Biochemist: We are working on a glutaredoxin-like domain from Microbacteriaceae, with a 66-residue minibinder against it.
Target sequence: MTTLTLIGKPDCHLCDVASEIIDTVIAEMPDAAAENIEIVEASIQEDPALYDLWWEKIPVVLIDGELHAHWRLSADRLRSALEDAVVSDMKETR
Starting binder: SSFKDLVEEGEREVRRLVRSGFTEEELARIVAERVVERSGMKVNPTRFIVLVRILRRAVRRLRAAQ

Structural biologist: Everything we discuss is computed, structures and outcomes alike: a model's confidence in the interface stands in for binding, and nothing has been measured.

Biochemist: Start with I49L, in the binder's helix 3. After this change, how well does the binder bind?

Structural biologist: Probably better than before, by the prediction, so Leu49 is carried forward. Neither Ile49 nor Leu49 holds a lasting contact with the target. Instead the whole binder settles differently: Asn44 now hydrogen-bonds to the backbone of the target's Glu35, and Thr46 trades Ala34 and the Ile37 backbone for Glu38 and Ile39. The contacts show a rearrangement, but not why it helps.

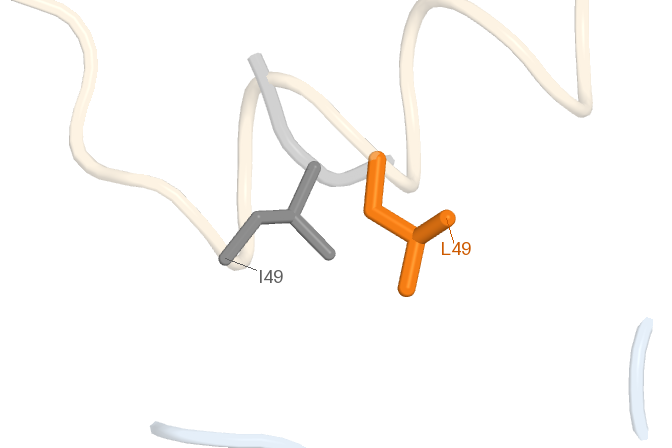
Close-up of I49L, with the old side chain in gray and the new one in orange; no target residue, which would be blue, is close enough to be drawn. Throughout, dashed lines are the polar contacts of just the one model drawn; the description keeps to bonds found in a majority of the models.

Biochemist: Next, R47H with V59A, both in helix 3. Arg47 has a salt bridge to the target's Asp31. How does this mutant stack up against the incumbent?

Structural biologist: Ahead of it, in the model's ranking, so both changes are kept. His47 gives up the salt bridge but hydrogen-bonds to Asp31 and to the backbone of Ile26 and Met29, while resting against Ile26 and Ala34. Residue 59 touches nothing on the target before or after. Histidine can plausibly serve both the polar and the greasy neighbours here, but the two changes came together, so neither earns the credit alone.

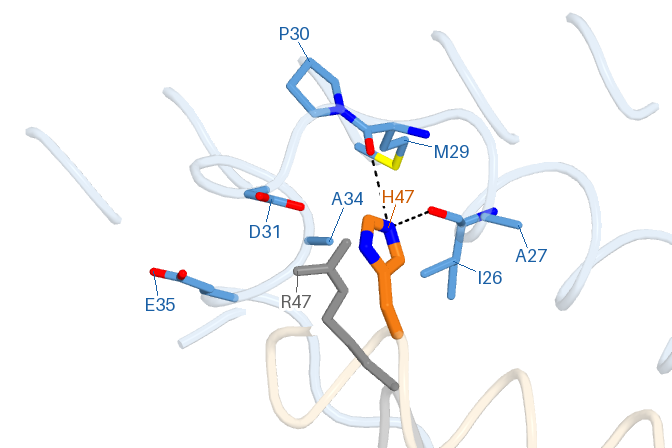
Close-up of R47H with the target's Ile26, Ala27, Met29, Pro30, Asp31, Ala34 and Glu35.

Biochemist: Now R57H and R60H, further along helix 3. Arg57 bridges the target's Asp23 and hydrogen-bonds to Ser19; Arg60 bridges Asp16. Favourable or unfavourable?

Structural biologist: Unfavourable, as predicted, and the incumbent stays. His57 makes only slight contact with Ser19 and Asp23, and His60 reaches nothing. Histidine is shorter than arginine and carries less positive charge, which probably suits this acidic patch less well.

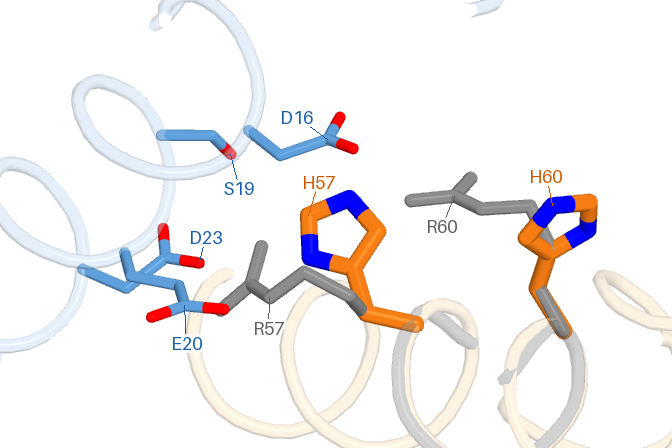
Close-up of R57H and R60H with the target's Asp16, Ser19, Glu20 and Asp23.

Biochemist: V50A is a single change in helix 3, where Val50 sits against the target's Asp23 and Ile26. Does it confer improved recognition?

Structural biologist: No, predicted recognition worsens, and by a lot, so Val50 stays. Ala50 still meets Asp23 but loses Ile26. Arg53 and Arg57 also lose their hydrogen bonds to Ser19. The likely reason is size: alanine is too small to fill valine's place.

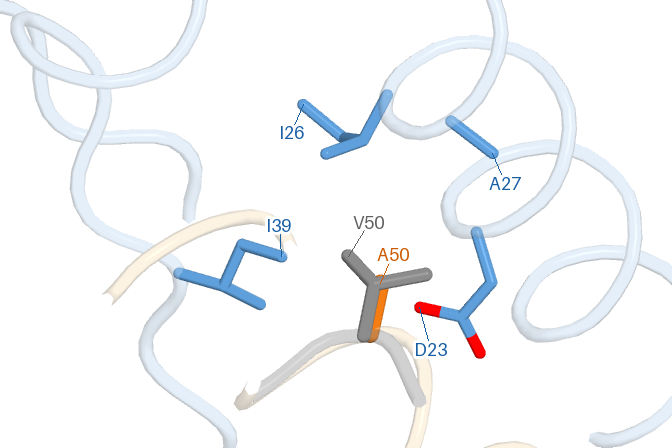
Close-up of V50A with the target's Asp23, Ile26, Ala27 and Ile39.

Biochemist: L49M with R53V. In the incumbent, Leu49 now touches the target's Ile39, and Arg53 bridges Asp23 and Glu41. True or false: this pair would boost affinity?

Structural biologist: False; predicted affinity goes down sharply, and the incumbent holds. The model can't place this mutant reliably, so there are no new contacts to read. One suspicion is that uncharged Val53 cannot answer the two acids, though Met49 changed at the same time.

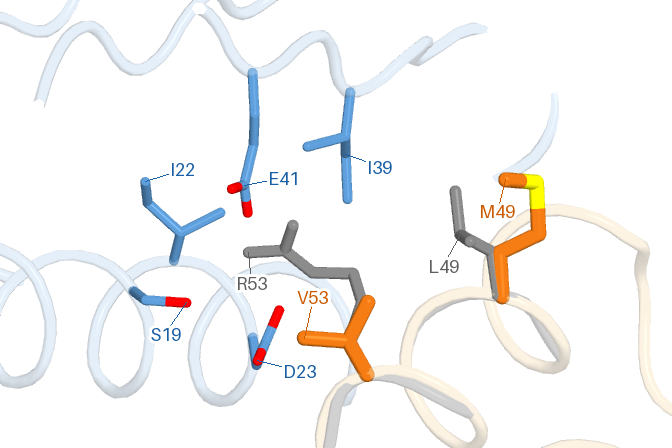
Close-up of R53V and L49M, the mutant laid onto the earlier design's pose, with the target's Ser19, Ile22, Asp23, Ile39 and Glu41.

Biochemist: V50I and R53I, then: a slightly larger greasy residue at 50, and a greasy one in place of Arg53. Is binding to the target going down?

Structural biologist: Yes, the model has it going down, again by a wide margin. The incumbent is unchanged. Here too the predicted placement is unreliable. Ile53, like Val53, has no charge to offer Asp23 and Glu41, which may matter; the share owed to Ile50 can't be separated.

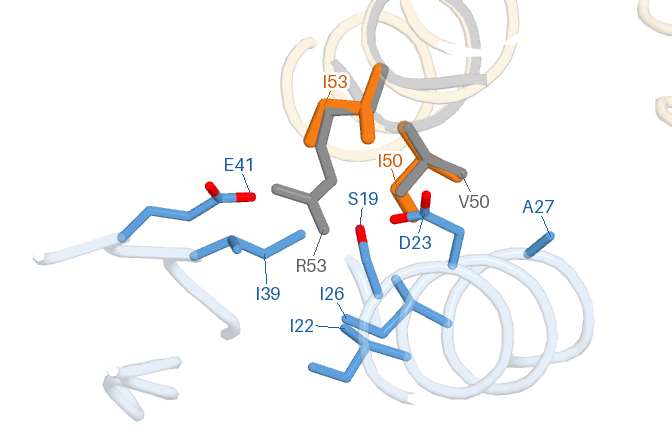
Close-up of R53I and V50I, the mutant laid onto the earlier design's pose, with the target's Ser19, Ile22, Asp23, Ile26, Ala27, Ile39 and Glu41.

Biochemist: What about V50R with R57L, which puts a charge at 50 and removes one at 57? How well does that bind?

Structural biologist: Probably much less well than before, so neither change is adopted. The model gives no dependable arrangement for it. Arg50 would bring a long, charged chain to a spot where valine meets Ile26, and Leu57 cannot bridge Asp23. Either could be to blame.

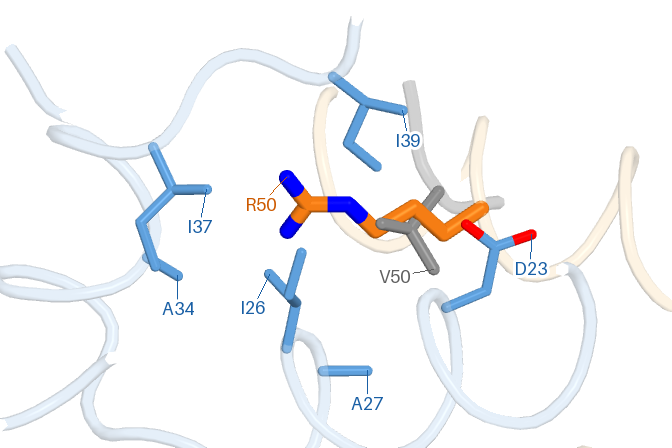
Close-up of V50R with the target's Asp23, Ile26, Ala27, Ala34, Ile37 and Ile39.

Biochemist: H47R with L49I restores the starting residues at both positions, while Ala59 stays. How does it compare with the incumbent?

Structural biologist: Far behind it, on the prediction. Arg47 regains a salt bridge with the target's Asp31 and bonds to the backbone of Ala27 and Met29, but it loses histidine's contacts with Ile26 and Ala34. Ile49 no longer reaches Ile39, and Asn44 drops its hydrogen bond to Asp31. So a full charge pair at 47 doesn't rescue this combination, and the incumbent keeps His47 and Leu49.

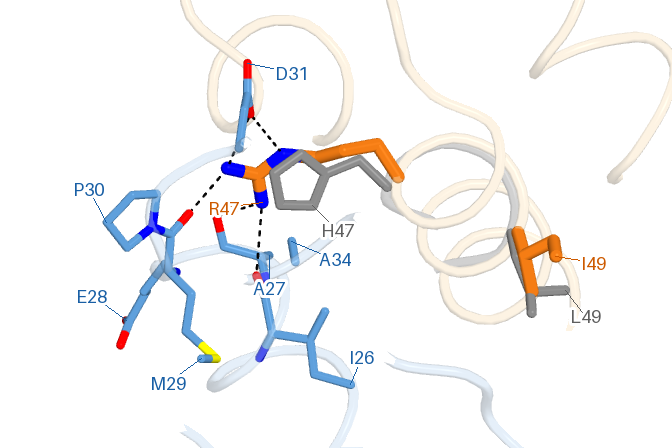
Close-up of H47R and L49I with the target's Ile26, Ala27, Glu28, Met29, Pro30, Asp31 and Ala34.

Biochemist: N44H with R57T. Asn44, in the loop before helix 3, hydrogen-bonds to the target's Asp31 and lies against Glu35. Is the pair favourable for binding?

Structural biologist: Unfavourable, and strongly so in the model; the incumbent remains. With no trustworthy pose, the contacts of His44 and Thr57 are unknown. Thr57 is short and uncharged, so losing the bridge to Asp23 is a reasonable suspect, but His44 can't be cleared.

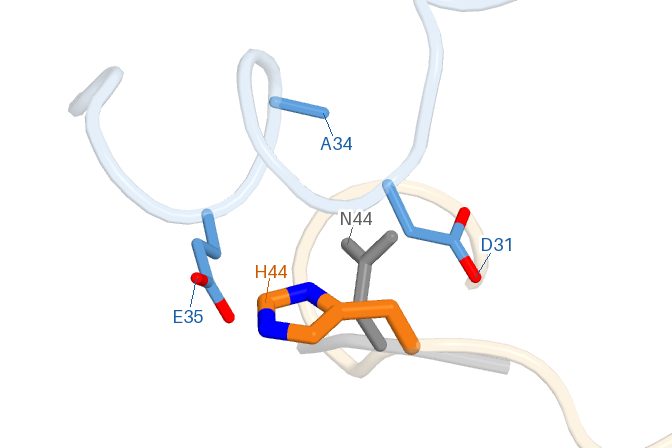
Close-up of N44H with the target's Asp31, Ala34 and Glu35.

Biochemist: N44E with R57K keeps a positive charge at 57 but adds a negative one at 44. Does recognition improve?

Structural biologist: No, predicted recognition worsens, and the incumbent stands. Lys57 does keep the bridge to Asp23 and bonds to Ser19, but it no longer touches Glu20. Glu44 crowds the target's Asp31, Ala34 and Glu35, and Arg60 loses its bridge to Asp16. Putting an acid beside acids is the likeliest fault, though the pair was tested only together.

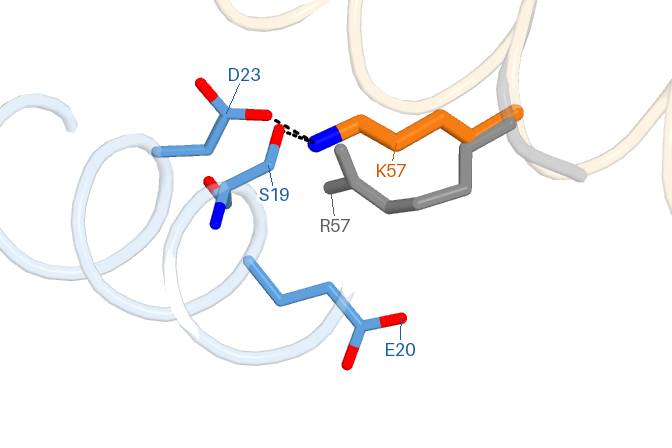
Close-up of R57K with the target's Ser19, Glu20 and Asp23.

Biochemist: R60T on its own removes the salt bridge to the target's Asp16. True or false: it would boost affinity?

Structural biologist: False; predicted affinity stays about level, so Arg60 is retained. Thr60 makes no lasting contact, yet little seems to be lost. The bridge to Asp16 probably contributes little by itself. That makes His57 the stronger suspect in the earlier double-histidine mutant, without proving it.

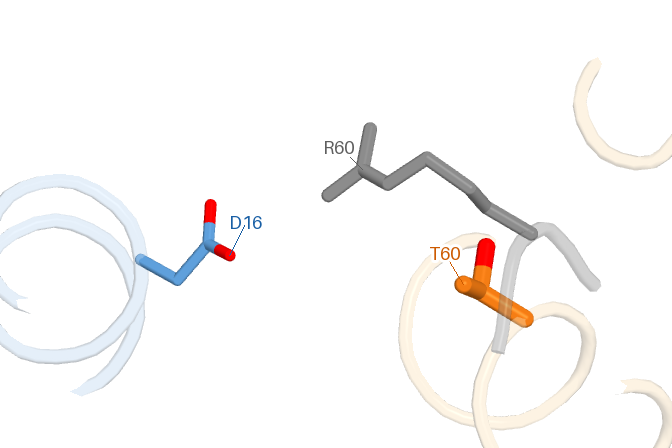
Close-up of R60T with the target's Asp16.

Biochemist: R57Q with R60Q makes both positions polar but neutral. Does binding go down?

Structural biologist: Yes, it is expected to go down a long way, and both arginines stay. The model finds no placement it trusts. Since R60T alone was neutral, suspicion falls on Gln57, which can hydrogen-bond but can't form a salt bridge with Asp23.

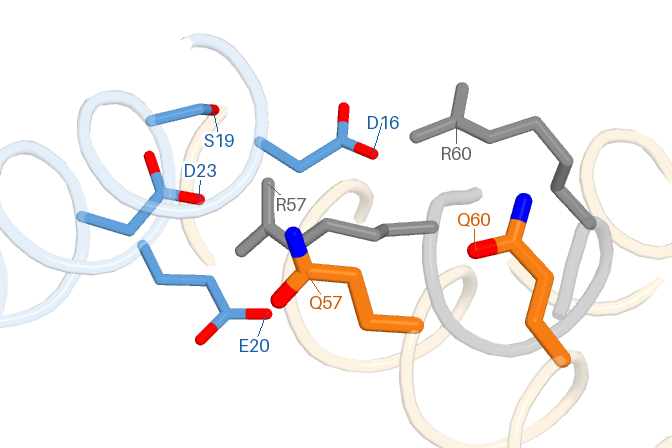
Close-up of R57Q and R60Q with the target's Asp16, Ser19, Glu20 and Asp23.

Biochemist: L49P with R61W, both in helix 3. Arg61 bridges the target's Glu20. How well does this mutant bind?

Structural biologist: Probably far less well, so the incumbent is kept. Neither Pro49 nor Trp61 holds on to the target, and the binder sits differently: Asn44 loses Asp31 and Glu35, while Thr46 moves to Glu38 and Ile39. Proline tends to disrupt helices, which is a likely cause, but Trp61 came with it.

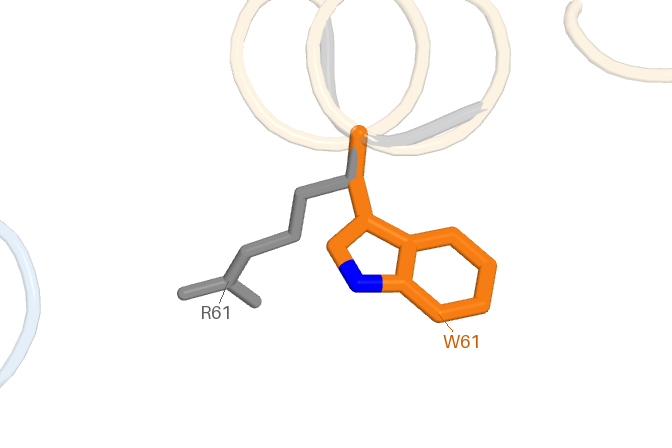
Close-up of R61W, the old binder laid onto the new pose; no target residue is close enough to be drawn.

Biochemist: R53Q with R57Y replaces two arginines that face the target's Asp23. Where does it rank against the incumbent?

Structural biologist: Far behind, by the model's estimate, and nothing is carried over. No reliable pose comes out, so the new contacts can't be described. Both changes remove positive charge near Asp23, and that shared loss is the simplest explanation.

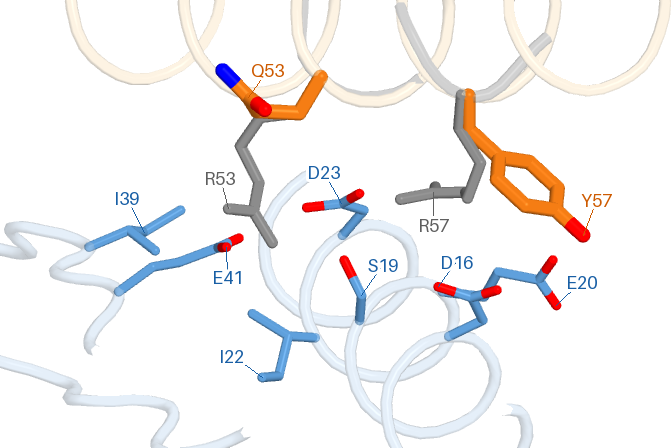
Close-up of R53Q and R57Y, the mutant laid onto the earlier design's pose, with the target's Asp16, Ser19, Glu20, Ile22, Asp23, Ile39 and Glu41.

Biochemist: T46I with R60Y. Thr46, in helix 3, hydrogen-bonds to the backbone of the target's Ala34 and Ile37. Favourable or not?

Structural biologist: Unfavourable, the model says, so Thr46 and Arg60 remain. Ile46 touches Ala34 and Ile39, but its greasy side chain can't make threonine's hydrogen bonds. Tyr60 finds no partner. The lost hydrogen bonds are the likelier cost, given that R60T was neutral, though tyrosine is not threonine.

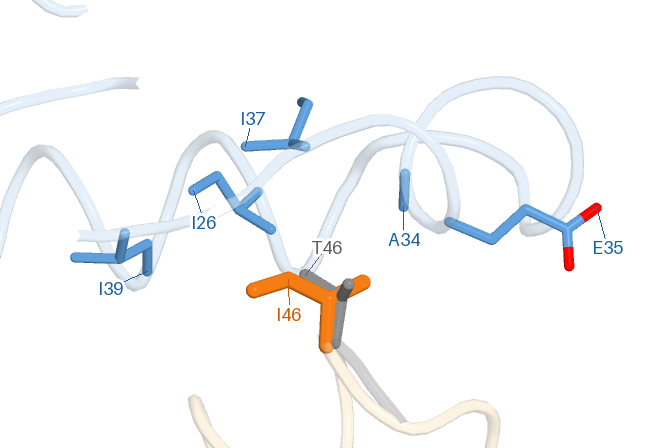
Close-up of T46I with the target's Ile26, Ala34, Glu35, Ile37 and Ile39.

Biochemist: H47V with R53K keeps the charge at 53 and makes 47 greasy. Does it confer improved recognition?

Structural biologist: No, predicted recognition worsens greatly, and the incumbent survives. The model can't settle on a pose. Val47 can't hydrogen-bond to Asp31 through its side chain as His47 does, which may explain part of it. Whether Lys53 is also a poor substitute stays open.

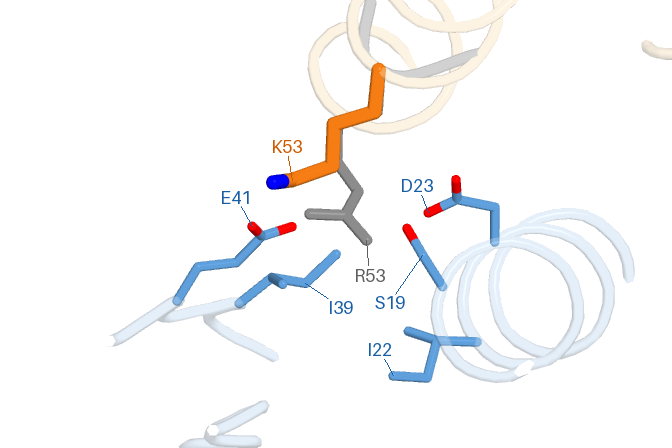
Close-up of R53K, the mutant laid onto the earlier design's pose, with the target's Ser19, Ile22, Asp23, Ile39 and Glu41.

Biochemist: L49I with R53H. True or false: affinity goes up?

Structural biologist: False; it is predicted to fall steeply, leaving the incumbent in place. Once more the pose is too uncertain to read. His53 is shorter and less fully charged than arginine, a plausible handicap opposite Asp23 and Glu41, but Ile49 also featured in the failed H47R mutant.

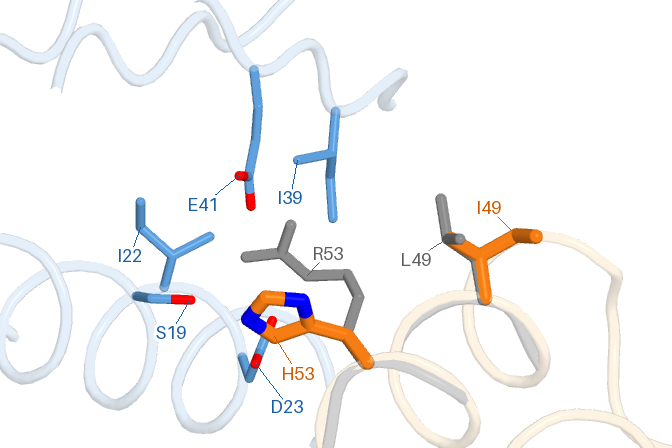
Close-up of R53H and L49I, the mutant laid onto the earlier design's pose, with the target's Ser19, Ile22, Asp23, Ile39 and Glu41.

Biochemist: L49A with R61Y gives up leucine's contact with the target's Ile39 and arginine's bridge to Glu20. Is binding going down?

Structural biologist: No, the prediction is that it goes up instead, and both changes are carried forward. Neither Ala49 nor Tyr61 holds a lasting contact. Arg53 and Arg57 lose their hydrogen bonds to Ser19, though Arg57 now rests against it. The contacts don't explain the gain, and the two changes can't be separated.

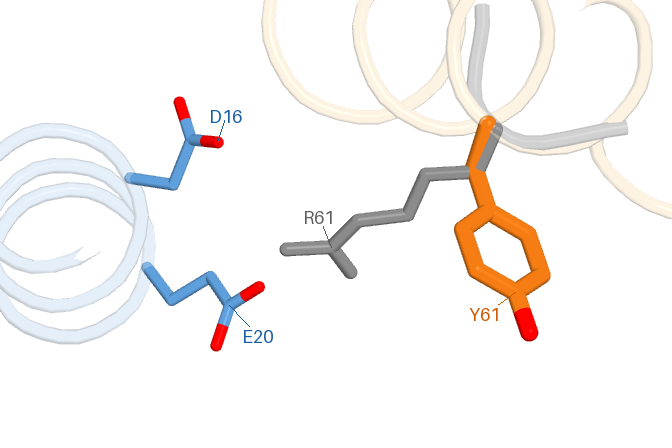
Close-up of R61Y with the target's Asp16 and Glu20.

Biochemist: So which design is the overall best?

Structural biologist: This last one, predicted to be far better than the start. It carries R47H, I49A, V59A and R61Y.
Final binder: SSFKDLVEEGEREVRRLVRSGFTEEELARIVAERVVERSGMKVNPTHFAVLVRILRRAARYLRAAQ

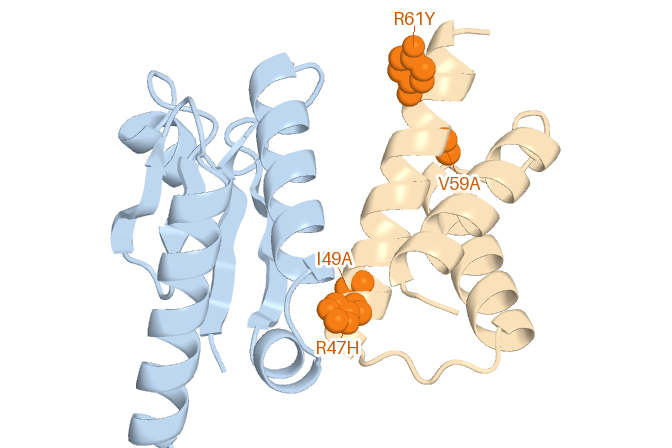
The whole final complex, target in pale blue and binder in pale orange, with the side chains that differ from the start shown as orange spheres.

Biochemist: What does this target want from a binder?

Structural biologist: The predictions favor arginine at 53 and 57, facing an acidic patch of Asp23, Glu41 and Glu20. Every replacement tried at either position ranked lower, even lysine, though always alongside another change. Position 50 wants valine: alanine alone was much worse, and isoleucine and arginine failed in pairs. At 47, histidine looks best, meeting Asp31 as well as Ile26 and Ala34. Threonine at 46 and asparagine at 44 suit polar partners there; avoid an acid at 44, close to Glu35.

Biochemist: And where is there freedom?

Structural biologist: At 60, where threonine was neutral, although that doesn't license every residue. Positions 49 and 61 can change without touching the target in the best design, but proline at 49 is a poor bet. Phe3 and Ile54 also touch the target, at Ala27 and Asp23, but were never varied, so their importance remains unknown.